# Minibinder variants against a gamma-glutamylcyclotransferase AIG2-like protein

The target is a gamma-glutamylcyclotransferase AIG2-like domain-containing protein from Rhodobacterales.

Target sequence: MNRFFGYGSLVNRRTHAYPNLTRHTVTGWRRAWRHTPLQEAAFLTAVPDTASEIDGVTADVPGGDWAALDLREAAYVRTPLSDGTRIYHIPEKMHGPAPRTHPILLSYLDVVVQGFLTEFGATGVARFFDTTDGWDAPIRNDRDVPIYPRAQTLSLEEQAIVDENLARIGAIARVS

Starting minibinder: DRNRRLANEAFARLLQDLLDVVKEFKETGDAELADRKMAAARRSFVAEASKYTTKLEILRMLASLLP

A model of the two together, with the target as the first chain:
Amino acid sequence: MNRFFGYGSLVNRRTHAYPNLTRHTVTGWRRAWRHTPLQEAAFLTAVPDTASEIDGVTADVPGGDWAALDLREAAYVRTPLSDGTRIYHIPEKMHGPAPRTHPILLSYLDVVVQGFLTEFGATGVARFFDTTDGWDAPIRNDRDVPIYPRAQTLSLEEQAIVDENLARIGAIARVS
Amino acid sequence: DRNRRLANEAFARLLQDLLDVVKEFKETGDAELADRKMAAARRSFVAEASKYTTKLEILRMLASLLP
């Protein structure tokens, strides 16, 4: 009843304490790196796409306390899904141009991939990369001094999985 | 300390501005206005917070809004 669907950092249970986190897949959506005037970094969002589906997680919002989650997702719009969950996304009309100087933060990508690895395993990580658009953006290597405040310490094996998938999809050369 | 509190207060204002922008967008559908208001809210936050904290911390505060 009061459940969200997360497809980015919310997949990583290390970033929050929402209970009953469960793997889930939604149809009719595509995950993408996009841009807004608020951020000098690419943000991860979902856009409607009838031909696509994306993996993520559902979890409970105890007592229907959506205000706390809305605050974490302050620039995002909360939209109900047909399965009874709610998804946070930035509507496409609000997306800005894809500036070459607004990178994906590697510390942020690390958190998302660590979440998918934990919940879905290595094949689920591969699907995260394959079902996400926008990899033509530069990638800022901020692992040593993370800009993303919910950054996690990844093991060497976890870092290798991120790097291997970036290489596989042809994005590793954009890391700087 | 007082500087951390004032920077946090500036960020709280930004959060409220963003919630208001999203609410207005849902009512009007005016994406150009929403983008202008987000940009203005960001500029106001950076200007105020710069009095009290570092550029790196300001970037981290903004990055907390990446989901």
């Amino acid at each position: 009843m009061n459940r969200f669907f997360g497809y980015g950092s919310l997949v990583n249970r290390r970033t929050h304490a929402y209970p009953n986190l469960t793997r889930h897949t939604v149809t009719g959506w595509r995950r993408a790196w996009r841009h807004t005037p608020l951020q000098e970094a690419a943000f991860l969002t979902a856009v409607p796409d009838t031909a696509s589906e994306i993996d993520g997680v559902t979890a409970d919002v105890p007592g229907g306390d959506w205000a706390a989650l809305d605050l974490r997702e302050a620039a995002y719009v909360r939209t109900p899904l047909s399965d009874g969950t709610r998804i946070y996304h930035i509507p496409e009309k609000m997306h800005g141009p894809a500036p070459r100087t607004h990178p994906i933060l590697l510390s942020y990508l690390d958190v998302v991939v660590q979440g998918f690895l934990t919940e879905f395993g290595a094949t689920g990580v591969a699907r995260f990369f394959d079902t996400t658009d926008g990899w033509d953006a530069p990638i800022r290597n901020d692992r040593d001094v993370p800009i993303y405040p919910r950054a996690q310490t990844l093991s060497l094996e976890e870092q290798a999985i991120v790097d291997e998938n970036l290489a596989r999809i042809g994005a590793i050369a954009r890391v700087s | 300390d007082r500087n951390r509190r004032l920077a946090n207060e500036a960020f709280a204002r930004l959060l409220q501005d963003l919630l208001d922008v999203v609410k207005e967008f849902k009512e009007t559908g005016d994406a150009e206005l929403a983008d202008r208001k987000m940009a203005a809210a960001r500029r106001s936050f950076v200007a105020e917070a710069s009095k009290y904290t570092t550029k790196l911390e300001i970037l981290r505060m903004l990055a907390s809004l990446l989901p």

All structures and binding outcomes here are computed predictions, not laboratory measurements.

## Helix 2 and the flanking helices

The first design makes the swap D35→I, replacing a helix 2 aspartate that rests against target P37 and M94. It is a probable improvement in binding and becomes the parent, the base for further swaps. Isoleucine keeps both contacts and reaches target P97; this nonpolar patch likely suits a hydrocarbon better than a charge.

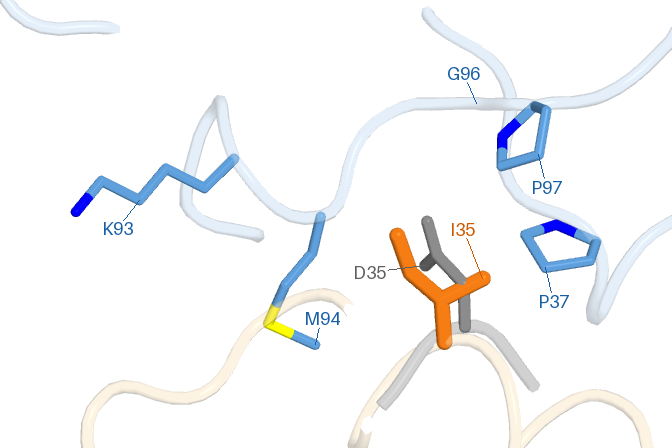
D35→I, with the old side chain gray, the new one orange, and target residues including P37, M94 and P97 blue. Throughout, dashed lines are the polar contacts of just the one model drawn; the discussion ignores those that don't recur across predictions.

A34→I enlarges the adjacent alanine, which only grazes target M94. Predicted engagement falls, and the swap is dropped. Isoleucine meets M94 more fully, but binder K26 leaves target V77, so the bulk may shift the helices.

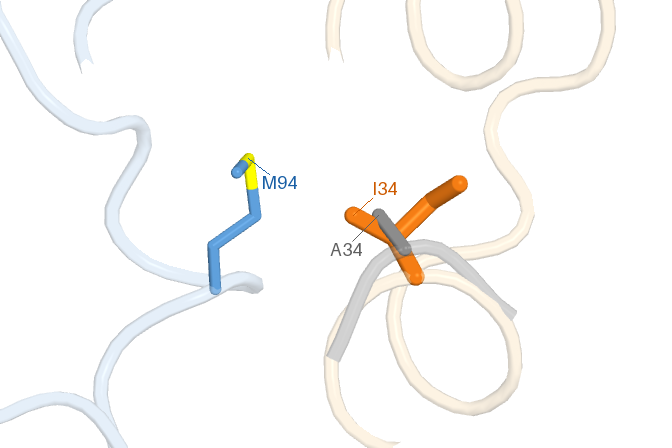
A34→I beside target M94.

R42→K replaces a helix 2 arginine that hydrogen-bonds to the target's L38 backbone and forms a salt bridge with its E40. The prediction makes this a non-event, and the parent stands. Lysine keeps the bridge and bonds to the target's P37 backbone instead, apparently filling the same role.

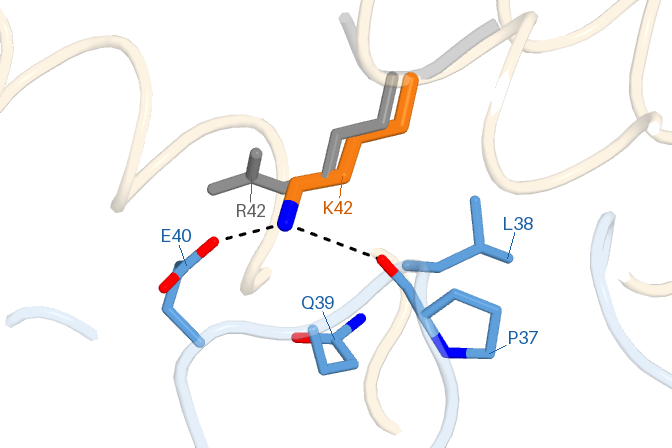
R42→K near target P37, L38 and E40.

V22→W/L65→A alters a helix 1 valine touching target A75 and V77 and a helix 3 leucine touching target L38. With both made, the modelled interaction is merely preserved, and neither is kept. Tryptophan reaches target P91 and M94 and bonds to the A74 and Y76 backbone, while alanine makes little contact. A gain and a loss may cancel.

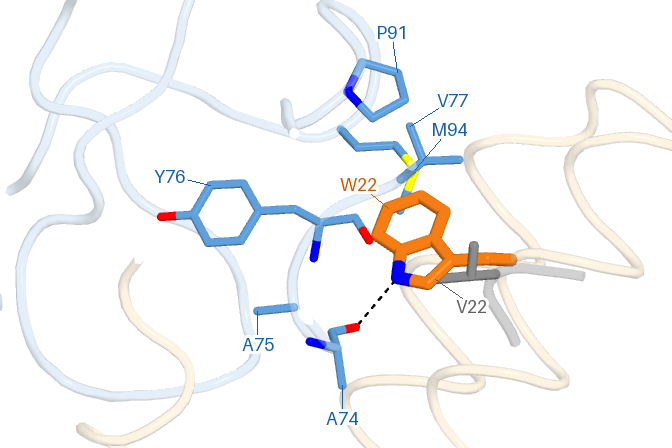
V22→W among target A74, Y76, P91 and M94.

R42→W puts an aromatic ring where arginine engages target L38 and E40. For predicted binding this is detrimental, so arginine stays. Tryptophan lies against target L38 and Q39 without the backbone bond or salt bridge. Since lysine is tolerated, the site seems to prefer a flexible, positively charged donor.

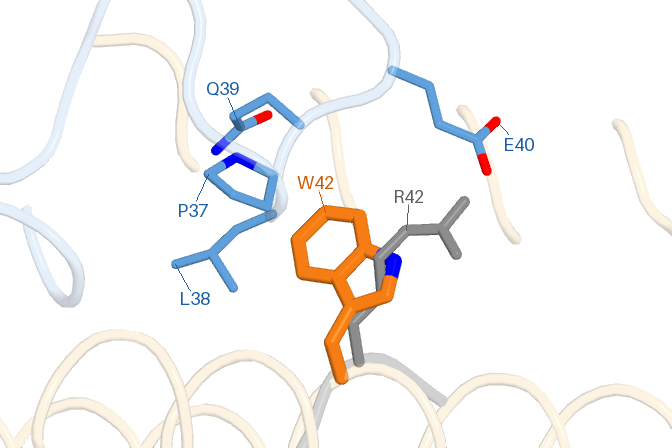
R42→W near target L38, Q39 and E40.

L65→I reshapes the side chain beside target L38. It is a probable wash and is not adopted. Isoleucine touches the same residue, suggesting that branching matters little here.

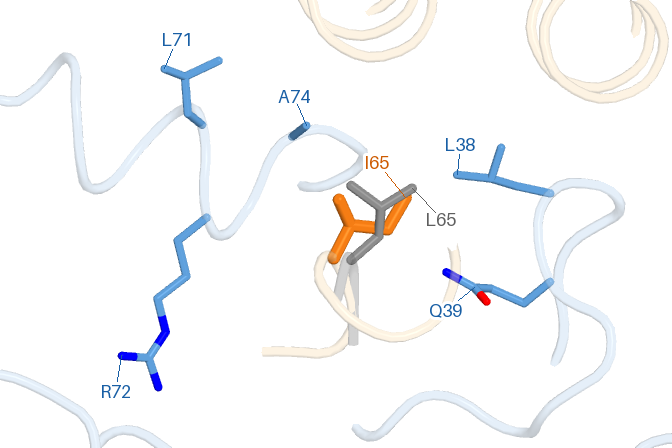
L65→I with target L38, Q39 and L71.

L19→Y replaces a helix 1 leucine that contacts target D70. Computed engagement is reduced, and leucine remains. Tyrosine finds no stable contact, and binder L62 loses its backbone bond to target Q39; the ring may fit this site poorly.

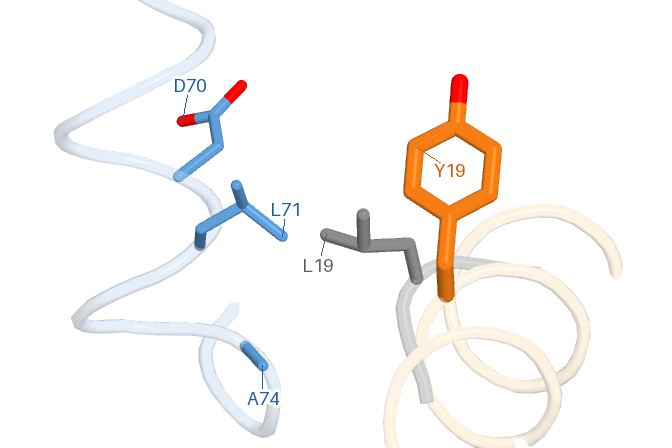
L19→Y near target D70, L71 and A74.

## Helix 3 and the tail

R60→W/L66→F changes a helix 3 arginine, which bonds to the target's P146 backbone and touches its I147, and a tail leucine nestled among target Q39, F43, Y108 and Y148. The pair reads as a large loss for predicted binding and is rejected. Tryptophan contacts target I147 and P149 without the hydrogen bond, while phenylalanine keeps leucine's partners and adds target A41. Either the missing bond or a crowded pocket could be responsible.

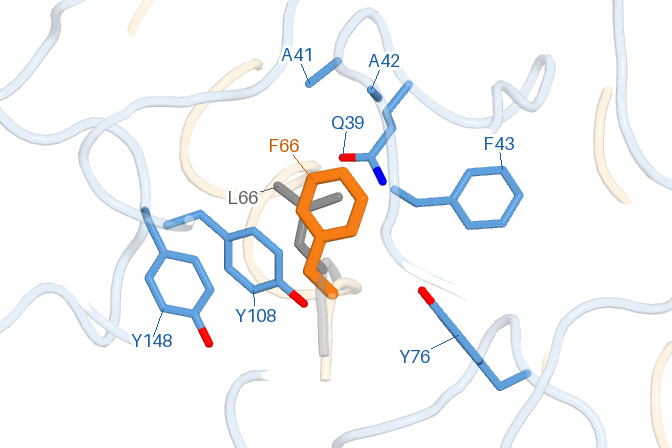
L66→F among target Q39, A41, F43, Y108 and Y148.

## The face of helices 1 and 2

L19→V/M38→G shortens the leucine at target D70 and removes a helix 2 side chain lying against target A75 and M94. Once both are made, the modelled interaction is undermined, and the parent is retained. Valine has no stable partner, glycine only brushes target L38, and binder L15 and R42 lose contacts too. Lost packing or a more flexible helix could explain it.

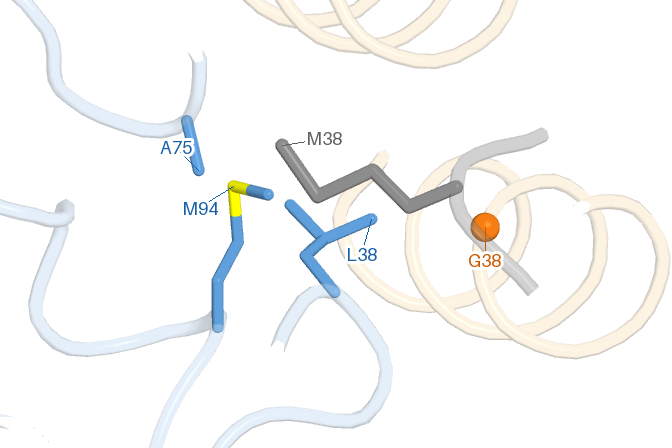
M38→G near target L38, A75 and M94.

M38→F exchanges the same methionine, at target A75 and M94, for a ring. In terms of expected binding it is neutral, so methionine stays. Phenylalanine keeps both partners and presumably supplies similar nonpolar bulk.

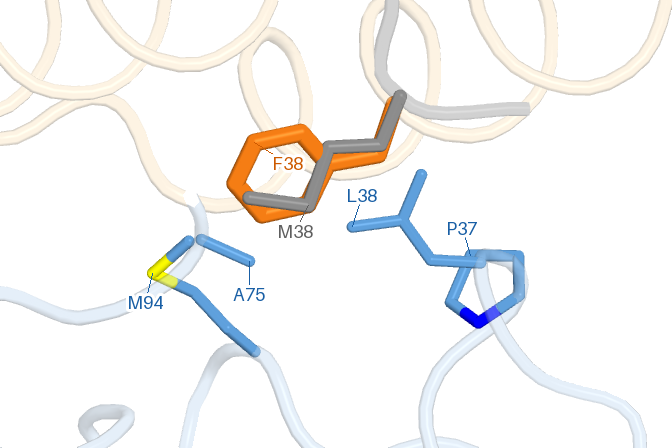
M38→F with target P37, L38, A75 and M94.

D1→S/F25→Y changes the N-terminal residue, which has no stable target contact, and a helix 1 ring resting on target P91 and M94. The pair is a probable improvement and becomes the parent. Serine stays free, tyrosine adds target V77, and binder R42 loses its bridge to target E40. These contacts do not settle which swap helps.

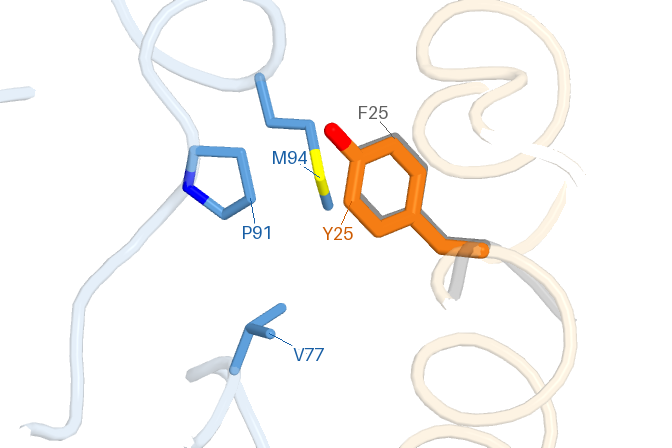
F25→Y against target V77, P91 and M94.

V22→I/A31→L enlarges the valine at target V77 and a helix 2 alanine at target K93. Predicted engagement drops sharply, and both swaps are discarded. Each position keeps its partner and leucine adds target M94, but binder K26 loses its bond to the target's R78 backbone and binder A34 leaves M94. Such modest changes hardly explain so large a drop.

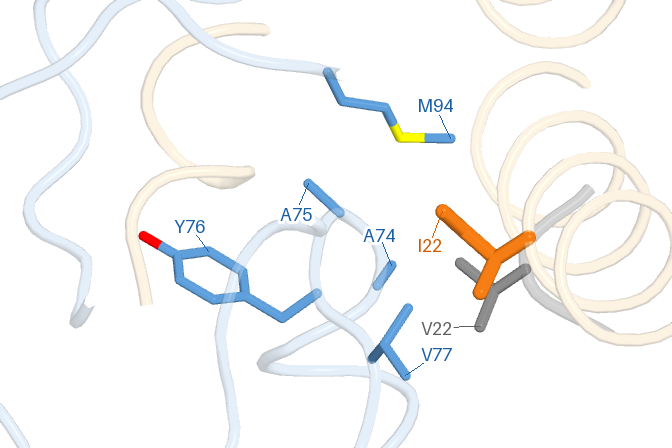
V22→I near target A75, V77 and M94.

## The C-terminal end

P67→G replaces the terminal proline, which touches target R72, E73 and Y76 and bonds through its backbone to target S9 and Y148. This counts as a gain for predicted binding and is carried forward. Glycine's backbone bonds to target S9, Y76 and Y108, while binder L62 and S64 gain backbone bonds to target Q39 and R150, and the R42 salt bridge returns. Removing the rigid ring probably lets the tail settle among polar partners.

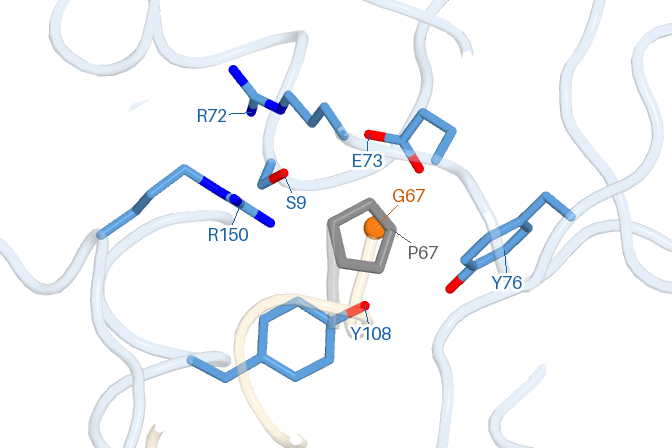
P67→G among target S9, Y76, Y108 and R150.

L62→T/S64→Y alters the helix 3 residues whose backbones bond to target Q39 and R150; the serine also touches target P149. After both swaps, the modelled interaction holds level, and the parent stands. Threonine adds a bond to target Q39 and tyrosine reaches target L71 and R72, but binder L66 and G67 lose some backbone bonds, possibly offsetting the gains.

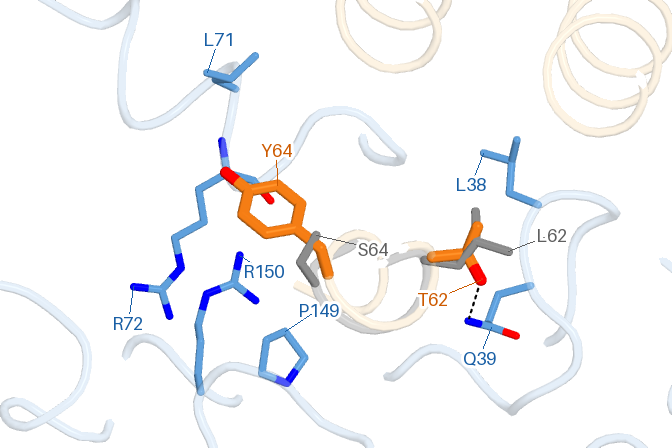
L62→T/S64→Y with target Q39, L71, R72, P149 and R150.

## Contacts across the helices

A31→F places a ring where alanine meets target K93. As far as predicted binding goes, it is neutral and is not kept. Phenylalanine still touches only K93, so the extra bulk appears to go unused.

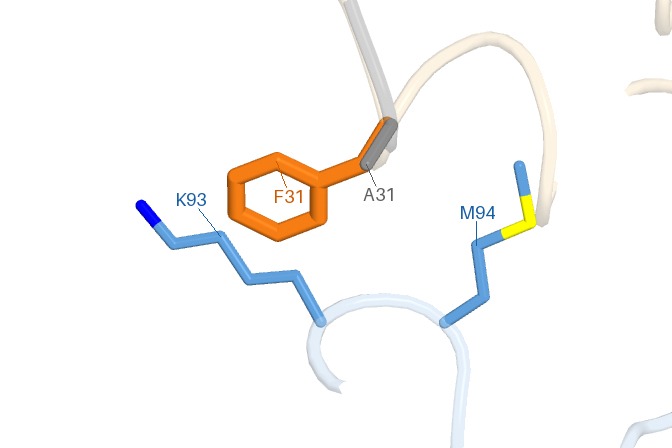
A31→F beside target K93 and M94.

K26→R/S64→A replaces a helix 1 lysine, which touches target V77 and bonds to the R78 backbone, and the serine at target P149 and R150. The result is a probable wash, leaving the parent unchanged. Arginine loses lysine's contacts and sits near the like charge of target R78, while alanine keeps only the backbone bond to target R150. The lost contacts seem dispensable.

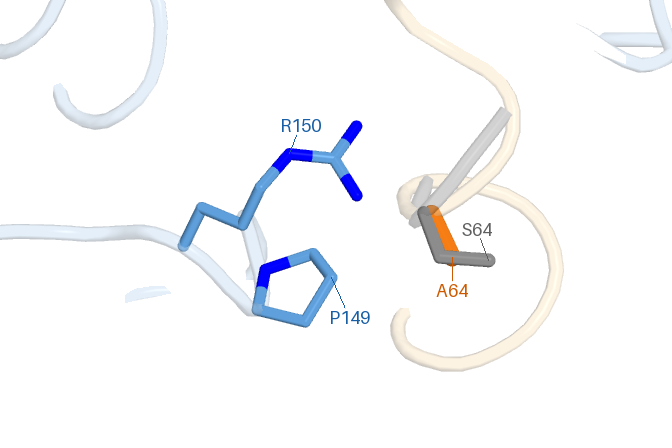
S64→A beside target P149 and R150.

Y25→F/K26→L removes the hydroxyl from the ring at target V77, P91 and M94, and the charge from the lysine at target V77 and R78. Computed engagement is comparable to that of the parent, which is retained. Phenylalanine loses V77, while leucine touches it without bonding to R78. The hydroxyl thus appears inessential, at least alongside leucine.

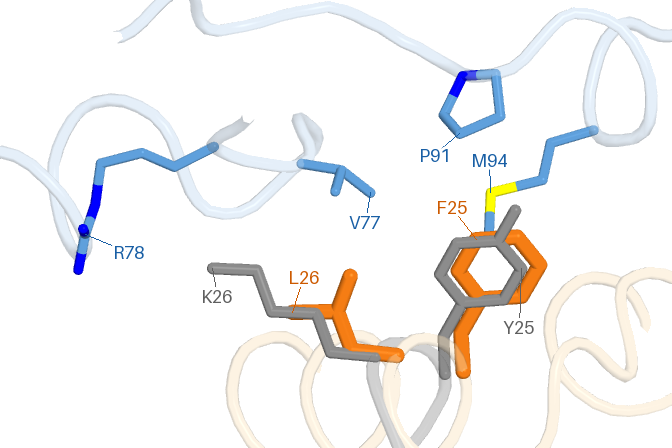
Y25→F/K26→L with target V77, R78, P91 and M94.

M38→I/L62→Y changes the methionine, now against target L38, and the leucine whose backbone bonds to target Q39. The prediction is a large loss for binding, and neither swap is kept. Both contacts persist, and tyrosine also leans on Q39. The tail's bonds rearrange just as in the neutral L62→T/S64→Y design, so the contacts do not explain the loss.

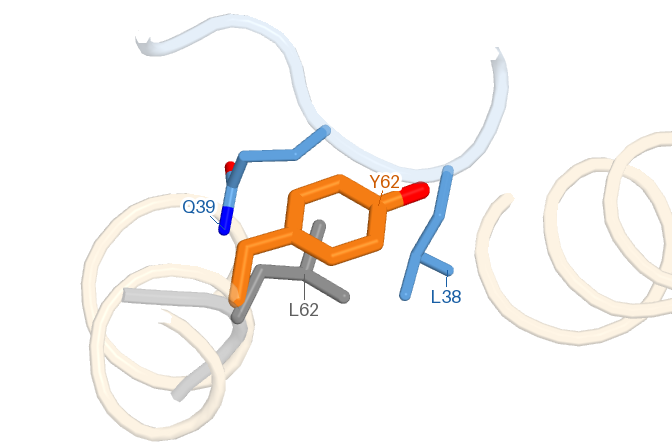
L62→Y beside target L38 and Q39.

## The whole interface

The best design carries D1→S/F25→Y/D35→I/P67→G. It is predicted to bind far better than the start, with a confidently modelled interface.

Final sequence: SRNRRLANEAFARLLQDLLDVVKEYKETGDAELAIRKMAAARRSFVAEASKYTTKLEILRMLASLLG

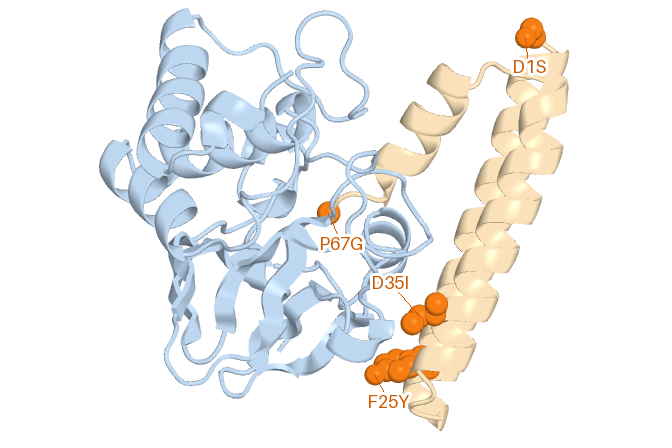
The final complex, with the target pale blue, the binder pale orange, and side chains that differ from the start as orange spheres.

The predictions favor a largely nonpolar face on binder helices 1 and 2: leucine at 19 against target D70, L71 and A74, an aromatic ring at 25 against target P91 and M94, isoleucine rather than aspartate at 35, and methionine or phenylalanine at 38. Binder position 42 suits arginine or lysine near target E40. At the tail, they favor glycine at 67, whose backbone bonds to target S9, Y76 and Y108, with binder L66 retained in its aromatic pocket and R60 beside target P146 and I147. Binder positions 26, 64 and 65 appear more permissive.

They disfavor tyrosine at 19, isoleucine at 34 and tryptophan at 42. They also disfavor L19→V/M38→G and, strongly, R60→W/L66→F, V22→I/A31→L and M38→I/L62→Y, although no single swap in those pairs can be blamed. Larger side chains and added contacts do not by themselves improve predicted binding to this target.